A helical minibinder for a Citrus DC1 domain-containing protein

The surface in question was made mostly of loops, with a little strand and helix, and belonged to a DC1 domain-containing protein from Citrus. All structures and changes in binding described here were computed, and none was measured.

Target, possibly one domain of the protein: MELQHFSHNHPLIFNNDKQTNNHSIDETCCSACGENLSSTSPAGHYGCVECKYFLHKTCAELPNEINHFLHPQHPLTLIAEFNSYNYCNACTDLSDGFFYDCVKCNFCIHSTCSSLPRVRKFECHQHPITLHINPAEESSIGICQICNIKTTPSCVAYYCTDCNFAAHFLCVHEEI

Starting binder, 64 residues: SPPTREQRREARKLPRREALRIMRRVMREVRRRQGHHLSRDELREIVDRLALEEVLEAVREQQQ

The two are predicted to dock like this:
Amino acid sequence: MELQHFSHNHPLIFNNDKQTNNHSIDETCCSACGENLSSTSPAGHYGCVECKYFLHKTCAELPNEINHFLHPQHPLTLIAEFNSYNYCNACTDLSDGFFYDCVKCNFCIHSTCSSLPRVRKFECHQHPITLHINPAEESSIGICQICNIKTTPSCVAYYCTDCNFAAHFLCVHEEI
Amino acid sequence: SPPTREQRREARKLPRREALRIMRRVMREVRRRQGHHLSRDELREIVDRLALEEVLEAVREQQQ
Repeated sequence: MELQHFSHNHPLIFNNDKQTNNHSIDETCCSACGENLSSTSPAGHYGCVECKYFLHKTCAELPNEINHFLHPQHPLTLIAEFNSYNYCNACTDLSDGFFYDCVKCNFCIHSTCSSLPRVRKFECHQHPITLHINPAEESSIGICQICNIKTTPSCVAYYCTDCNFAAHFLCVHEEI
Repeated sequence: SPPTREQRREARKLPRREALRIMRRVMREVRRRQGHHLSRDELREIVDRLALEEVLEAVREQQQ
């Protein structure tokens, strides 16, 4: 099965054959997310062997446009790696993979960060906490209860309004 | 101070993937030393400046 994908000039060929080159699958990274192709086995993958360009099936099938709760003002468009470096607005990490980008604003997030749930339970707090971003204009500053440093406006952070809990994104997801 | 035109030209001699690897390593070191509270723009400014220095050194080492 062939796929014409916006991120690559050649057709991508579907392969679900775990036996074709097993150590190659473990050593080959998805161009969208950077993880090994084997990380989503047995779903299979798409690839151009000539160009050594490969995508997880799920990454190849990402929607071209989404509405995301971290940027509800505008739709976000899927973009592939390109001529500039992108810092993710959620995790602040660089990636050479796929991003969801706002064409009107200076806002983008990794395709993997776009799948983070809005509300989740973590061990750092007794209640589920909500992923949120305060506008730059707001002076509302919560103290991160993990590191005791203020949360920054325009940064993504976690909140529980019932308990007046706040925490930096990276403090919740642990330092690496 | 911003990079000079010559510095930018020299930095482009390093393959993009290698430059990105340097930038990611520098970024993680900055976060380890200065914490997780930096905004995206603050982090970018520091990392871009420090990474330029390492990229230029990597270019010189490859030319020797």

Each step mutated the current lead, the best design up to that point. Residues belong to the binder unless marked as the target's.

Step 1. M23I+R24S changed neighbors in helix 2 of the starting design, which had no reliable placement on the target and so no assignable contacts. With this pair, predicted affinity fell. The variant could not be placed either, leaving no structural explanation.

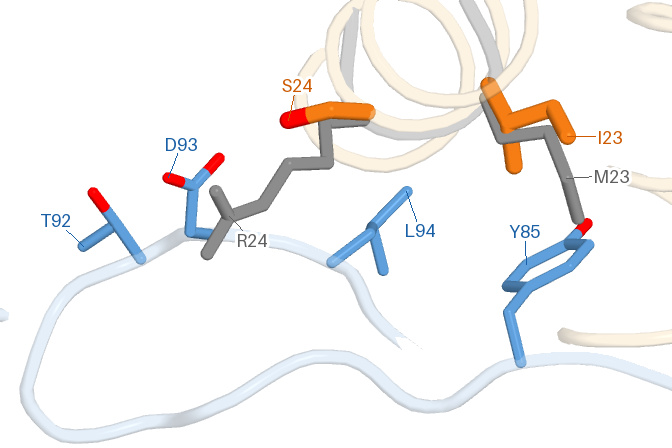
M23I+R24S near target Y85, T92, D93 and L94, with old side chains in gray, new ones in orange and target residues in blue. Here and below, any dashes link polar atoms that lie close in one sampled model; a bond that most other predictions lack is treated as absent in the text.

Step 2. M27L altered another helix 2 residue whose partners were still unknown. The model reported improved binding, and this variant became the current lead. It had a credible pose, with L27 resting against target Y87 and D93. Leucine is branched and less flexible than methionine, so it may have offered the tyrosine a firmer nonpolar surface.

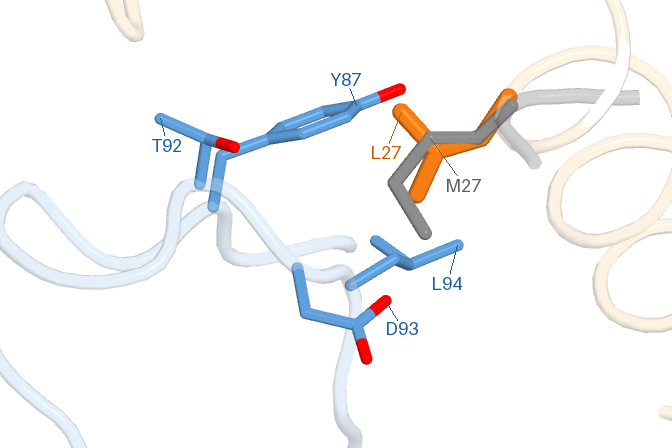
M27L with target Y87, T92, D93 and L94.

Step 3. M23R+E61R replaced a methionine lying against target Y85 and L94 and a helix 3 glutamate with no lasting target contact. According to the prediction, the variant bound worse than the current lead. Its pose was uncertain. Position 23 was the likelier cause, being at the interface, but this pair could not establish that.

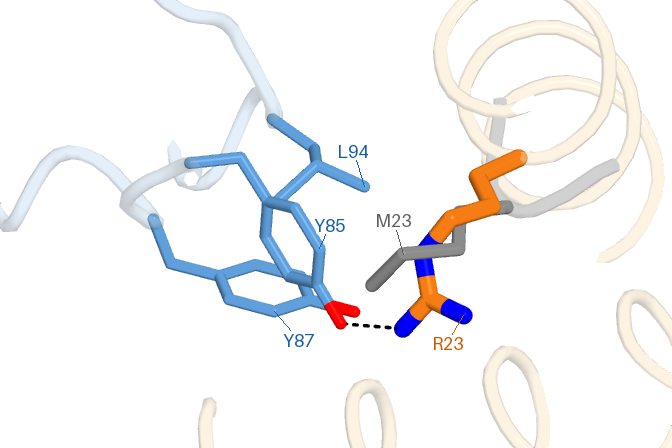
M23R with target Y85, Y87 and L94.

Step 4. D48E lengthened a helix 3 acid that hydrogen-bonded to target Y87. The computed expectation was weaker binding, and no dependable pose remained. The charge was unchanged, so the extra methylene perhaps made that bond harder to form in this background.

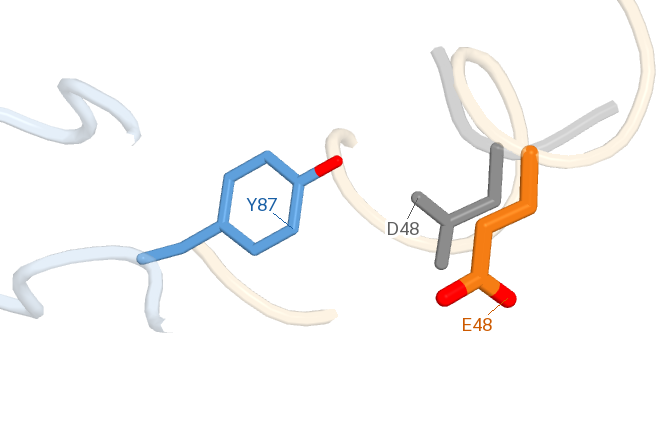
D48E beside target Y87.

Step 5. R16V+L20K+V47I+D48K touched both long helices. R16 had hydrogen-bonded to the backbone of target F82 and S84 and leaned on target F82 and N83, L20 had met target Y85 and D96, and V47 and D48 had both engaged target Y87. Against the current lead, this was predicted to be a far poorer binder, with no clear placement. Valine cannot replace arginine's side-chain hydrogen bonds, and D48K reversed a charge, but the blame could not be divided.

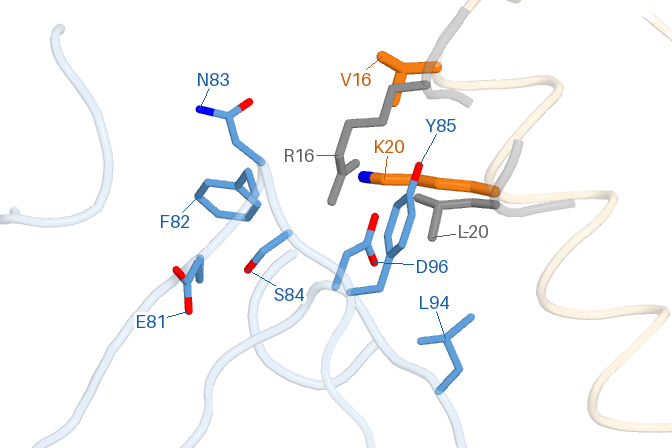
R16V+L20K with target E81 through Y85, L94 and D96.

Step 6. M23R now came alone, removing the methionine that contacted target Y85 and L94. Predicted affinity dropped sharply, and the pose became unreliable. In this background, a charged side chain apparently could not stand in for nonpolar packing. The contacts did not explain why adding E61R in step 3 had softened the loss.

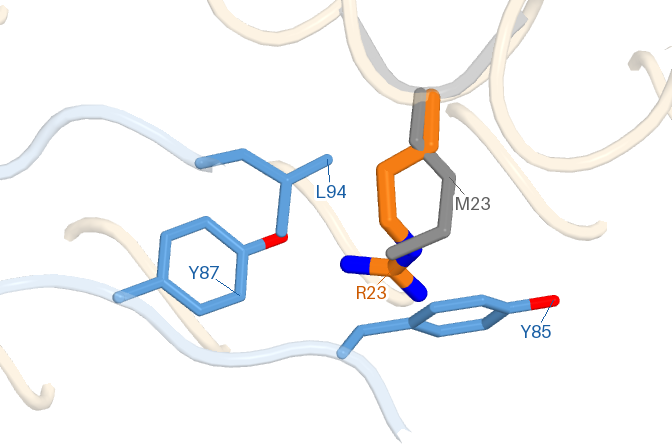
M23R with target Y85, Y87 and L94.

Step 7. R31E reversed the charge of a helix 2 residue that hydrogen-bonded to target T92 and the backbone of target C91, and lay against target L170. The model indicated impaired binding and gave no trustworthy pose. Glutamate is shorter and cannot donate to a backbone carbonyl, and nearby target D93 may have repelled it.

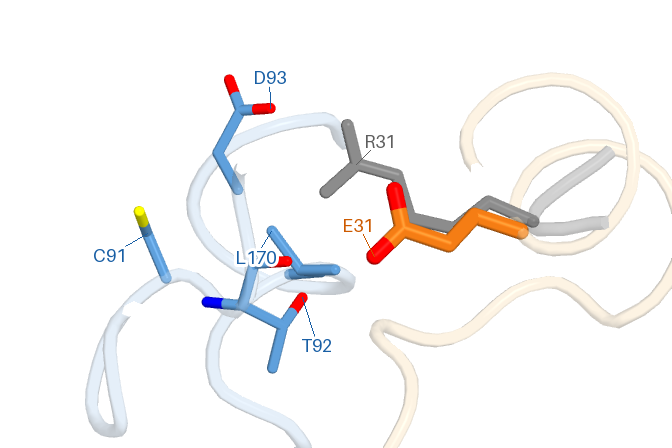
R31E with target C91, T92, D93 and L170.

Step 8. L20M+M23Q+L27A+H37F replaced three helix 2 residues that together covered target Y85, Y87, D93, L94 and D96, plus a loop histidine touching target I149 and H168. By the prediction, it bound far worse than the current lead and had no settled position. Shrinking L27 and making position 23 polar plausibly eroded the packing, though neither change was tested alone.

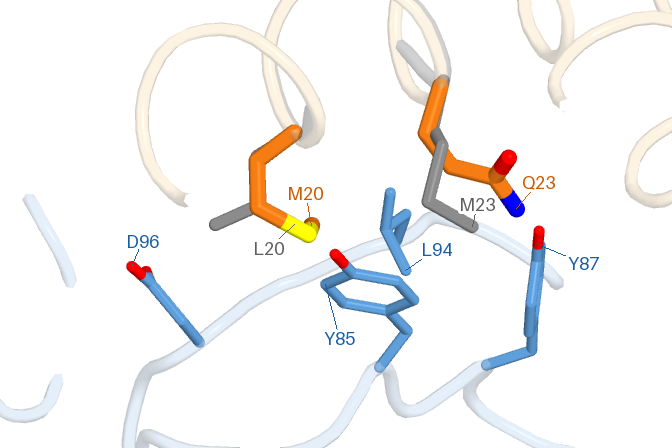
L20M+M23Q with target Y85, Y87, L94 and D96.

Step 9. D41N neutralized an aspartate near the start of helix 3 that only grazed target N106. The calculation suggested weaker binding, with the pose again in doubt. So faint a contact explained little. Acids often stabilize the first turn of a helix, and D41 may have served that purpose.

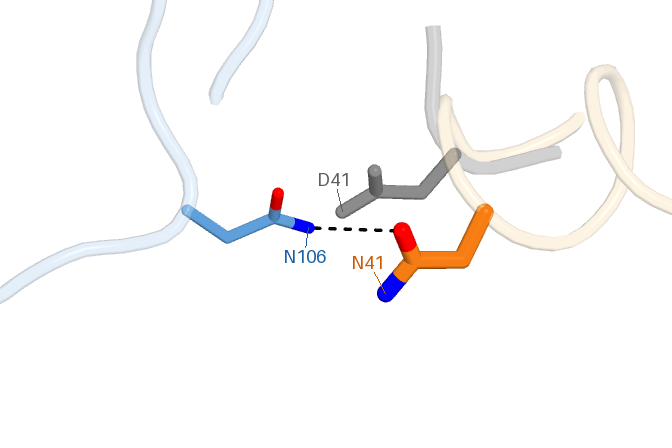
D41N beside target N106.

Step 10. L20Y+M23R+R44K+D48E changed L20, which touched target Y85 and D96; M23, which touched target Y85 and L94; and R44 and D48, both in contact with target Y87. This combination was predicted to make a far better binder, and it became the current lead. Y20 spread across target N83, L94, S95 and D96 and hydrogen-bonded to the backbone of the last. R23 kept methionine's partners and added a hydrogen bond to target Y85, while K44 and E48 preserved the contacts with target Y87. Elsewhere, R31 gained a salt bridge to target E174, and R16 lost its bond to target F82. M23R and D48E had each scored worse alone, so context evidently mattered. The broad tyrosine ring may have steadied a pose that suited them, but its contribution was never separated from that of R44K.

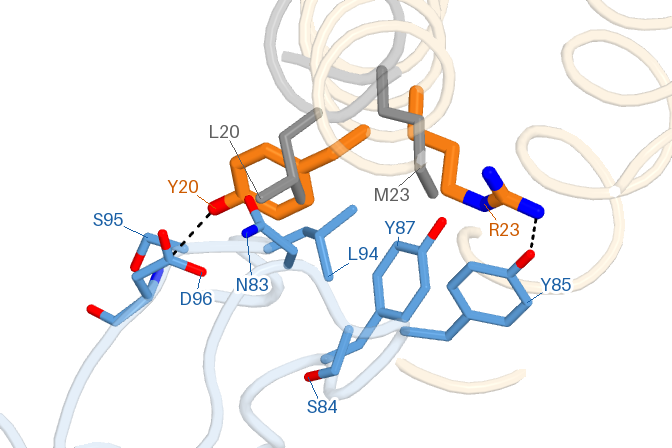
L20Y+M23R with target N83, S84, Y85, Y87, L94, S95 and D96.

Step 11. L38Q put a polar side chain in place of a loop leucine that brushed target T92 and C155. Modelled affinity declined. Q38 kept only the faint contact with target T92, and the bridge from R31 to target E174 disappeared. Leucine may have helped hold the loop and the nearby end of helix 2 in position.

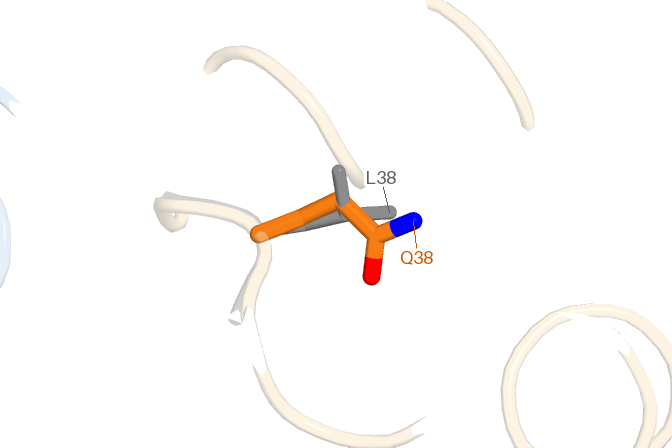
L38Q, with no target residue close enough to be drawn.

Step 12. D41L returned to the aspartate at the fringe of target N106, this time with a nonpolar replacement. The model showed greatly impaired binding and no secure pose. Together with step 9, this suggested that the acid mattered, perhaps for the binder's own structure, and that losing polarity too cost more.

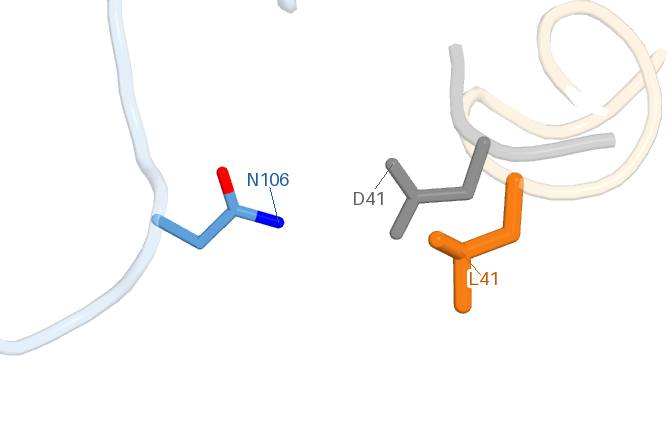
D41L beside target N106.

Step 13. A19G removed the methyl group of a helix 2 alanine that had no persistent target contact. According to the prediction, it bound better than the current lead, which it replaced. G19 lightly touched target Y85, and R16 now lay against that ring too. Glycine usually destabilizes helices, but here it may have let the tyrosine settle closer.

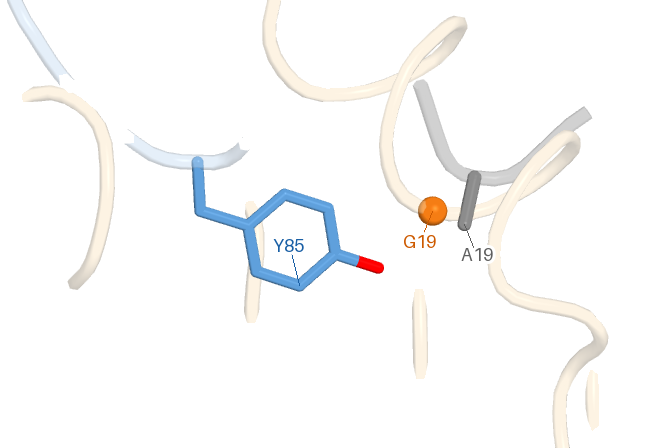
A19G beside target Y85.

Step 14. R8Q neutralized a helix 1 arginine that made no regular contact with the target. Binding was expected to stay about the same, and the current lead was kept. Q8 also stayed clear of the target, consistent with a position outside the interface. Y20 lost a contact with target S84 at no evident cost.

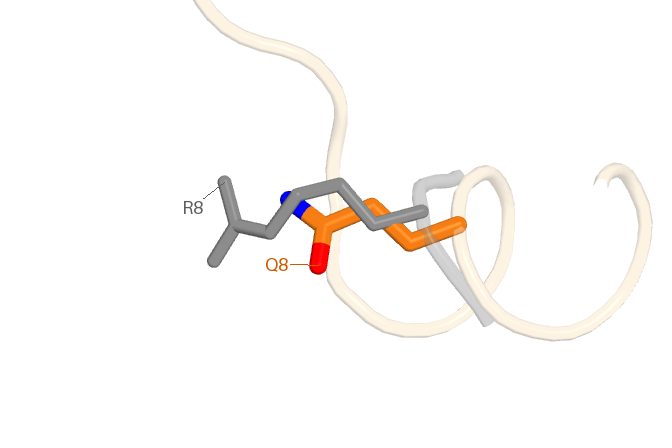
R8Q, with no target residue near enough to be drawn.

Step 15. R16M+Y20H+E42D+L43R changed two residues in each long helix. R16 had hydrogen-bonded to target N83 and Y85, Y20 had covered target N83, S84, L94 and D96 and hydrogen-bonded to the last two, E42 had skimmed target T152, and L43 had rested on target T92. The result was predicted to be a far poorer binder than the current lead, without a convincing pose. Lost hydrogen bonds and a charge at a packing position were both plausible causes.

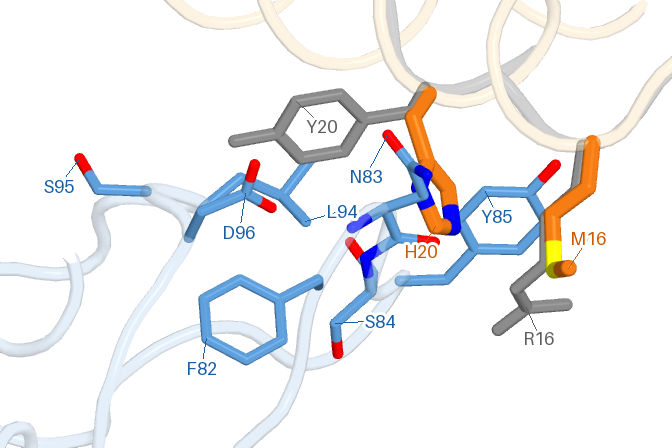
R16M+Y20H with target F82 through Y85 and L94 through D96.

Step 16. R16L+Y20H changed only the helix 2 pair that gripped target N83 through Y85, L94 and D96. Predicted affinity fell steeply, and the binder could not be placed with confidence. Changing these two positions was therefore enough without the helix 3 mutations. Leucine has no side-chain donors and histidine lacks tyrosine's reach, though either loss could have dominated.

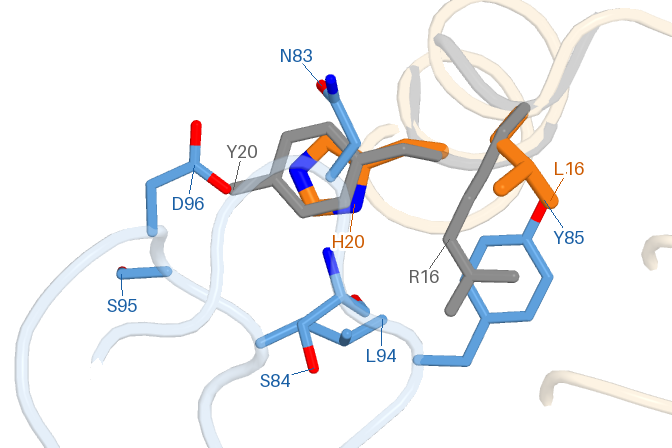
R16L+Y20H with target N83 through Y85 and L94 through D96.

Step 17. R24A+L27F+R31F+L43R removed R24's salt bridge to target D93 and hydrogen bond to target S95. It also replaced L27, on target Y87, D93 and L94; R31, on target T92 and L170; and L43, on target T92. The model returned severely impaired binding and an undetermined pose. Losing two arginines near an acidic residue, while adding bulky rings, probably spoiled the fit, but no single mutation could be blamed.

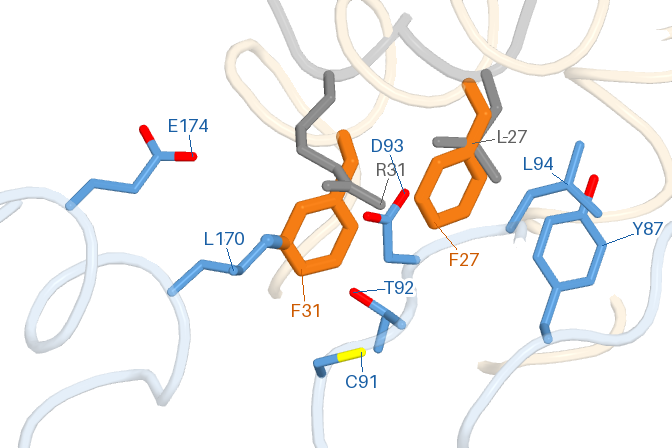
L27F+R31F with target Y87, C91 through L94, L170 and E174.

Step 18. R5E+L43M changed a helix 1 arginine with no sustained target contact and the leucine resting on target T92. The calculation pointed to stronger binding, and the pair was carried forward. E5 remained off the target, while M43 reached both target T92 and Y87. R16 gained a salt bridge to target E81 and R40 a contact with target C88, although Y20 lost its hydrogen bonds to the target backbone and R23 its bond to target Y85. Methionine's longer reach was a plausible reason, but an effect of R5E could not be excluded.

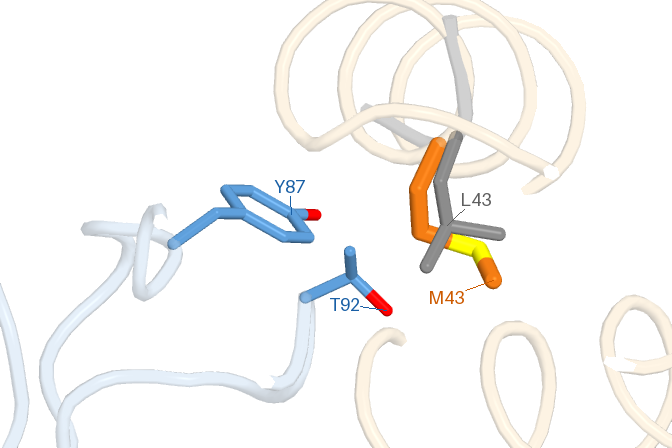
L43M with target Y87 and T92.

That design was the best overall. It carried R5E+A19G+L20Y+M23R+M27L+L43M+R44K+D48E, had a confidently modelled interface, and was predicted to bind far better than the start.

Final binder: SPPTEEQRREARKLPRREGYRIRRRVLREVRRRQGHHLSRDEMKEIVERLALEEVLEAVREQQQ

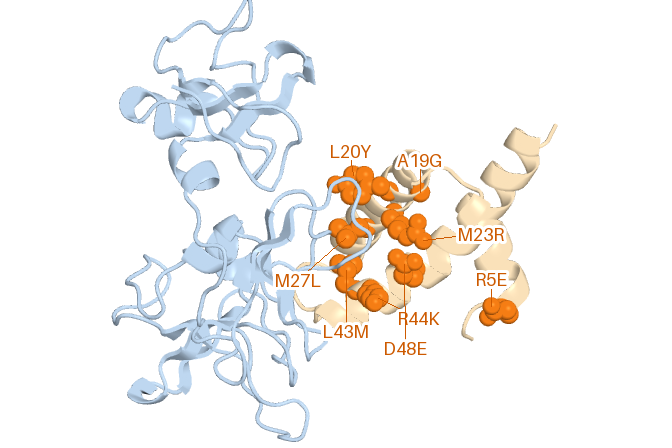
The whole final complex, with the target in pale blue, the binder in pale orange and side chains that differ from the start as orange spheres.

The predictions favored a binder that surrounded target Y87 with nonpolar L27, M43 and V47, the long side chain of K44, and a hydrogen bond from E48. Around target Y85 and L94, they favored arginine at 16, glycine at 19 and tyrosine at 20. Arginine at 23 and glutamate at 48 were favored only in the company of Y20 and K44. Long hydrogen-bond donors suited the target's exposed backbone: R31 reached target C91 through D93, and R40, never varied, reached target Y87, N89 and N106. Loop residues H36 and H37 covered the edge around target I149, H168 and L170.

The predictions disfavored an acid at 31, a polar glutamine at 38 and loss of the aspartate at 41, even though the last two positions scarcely met the target. They also argued against replacing R16 and Y20 together, and against the combinations that stripped side chains from helix 2 or put arginine at 43.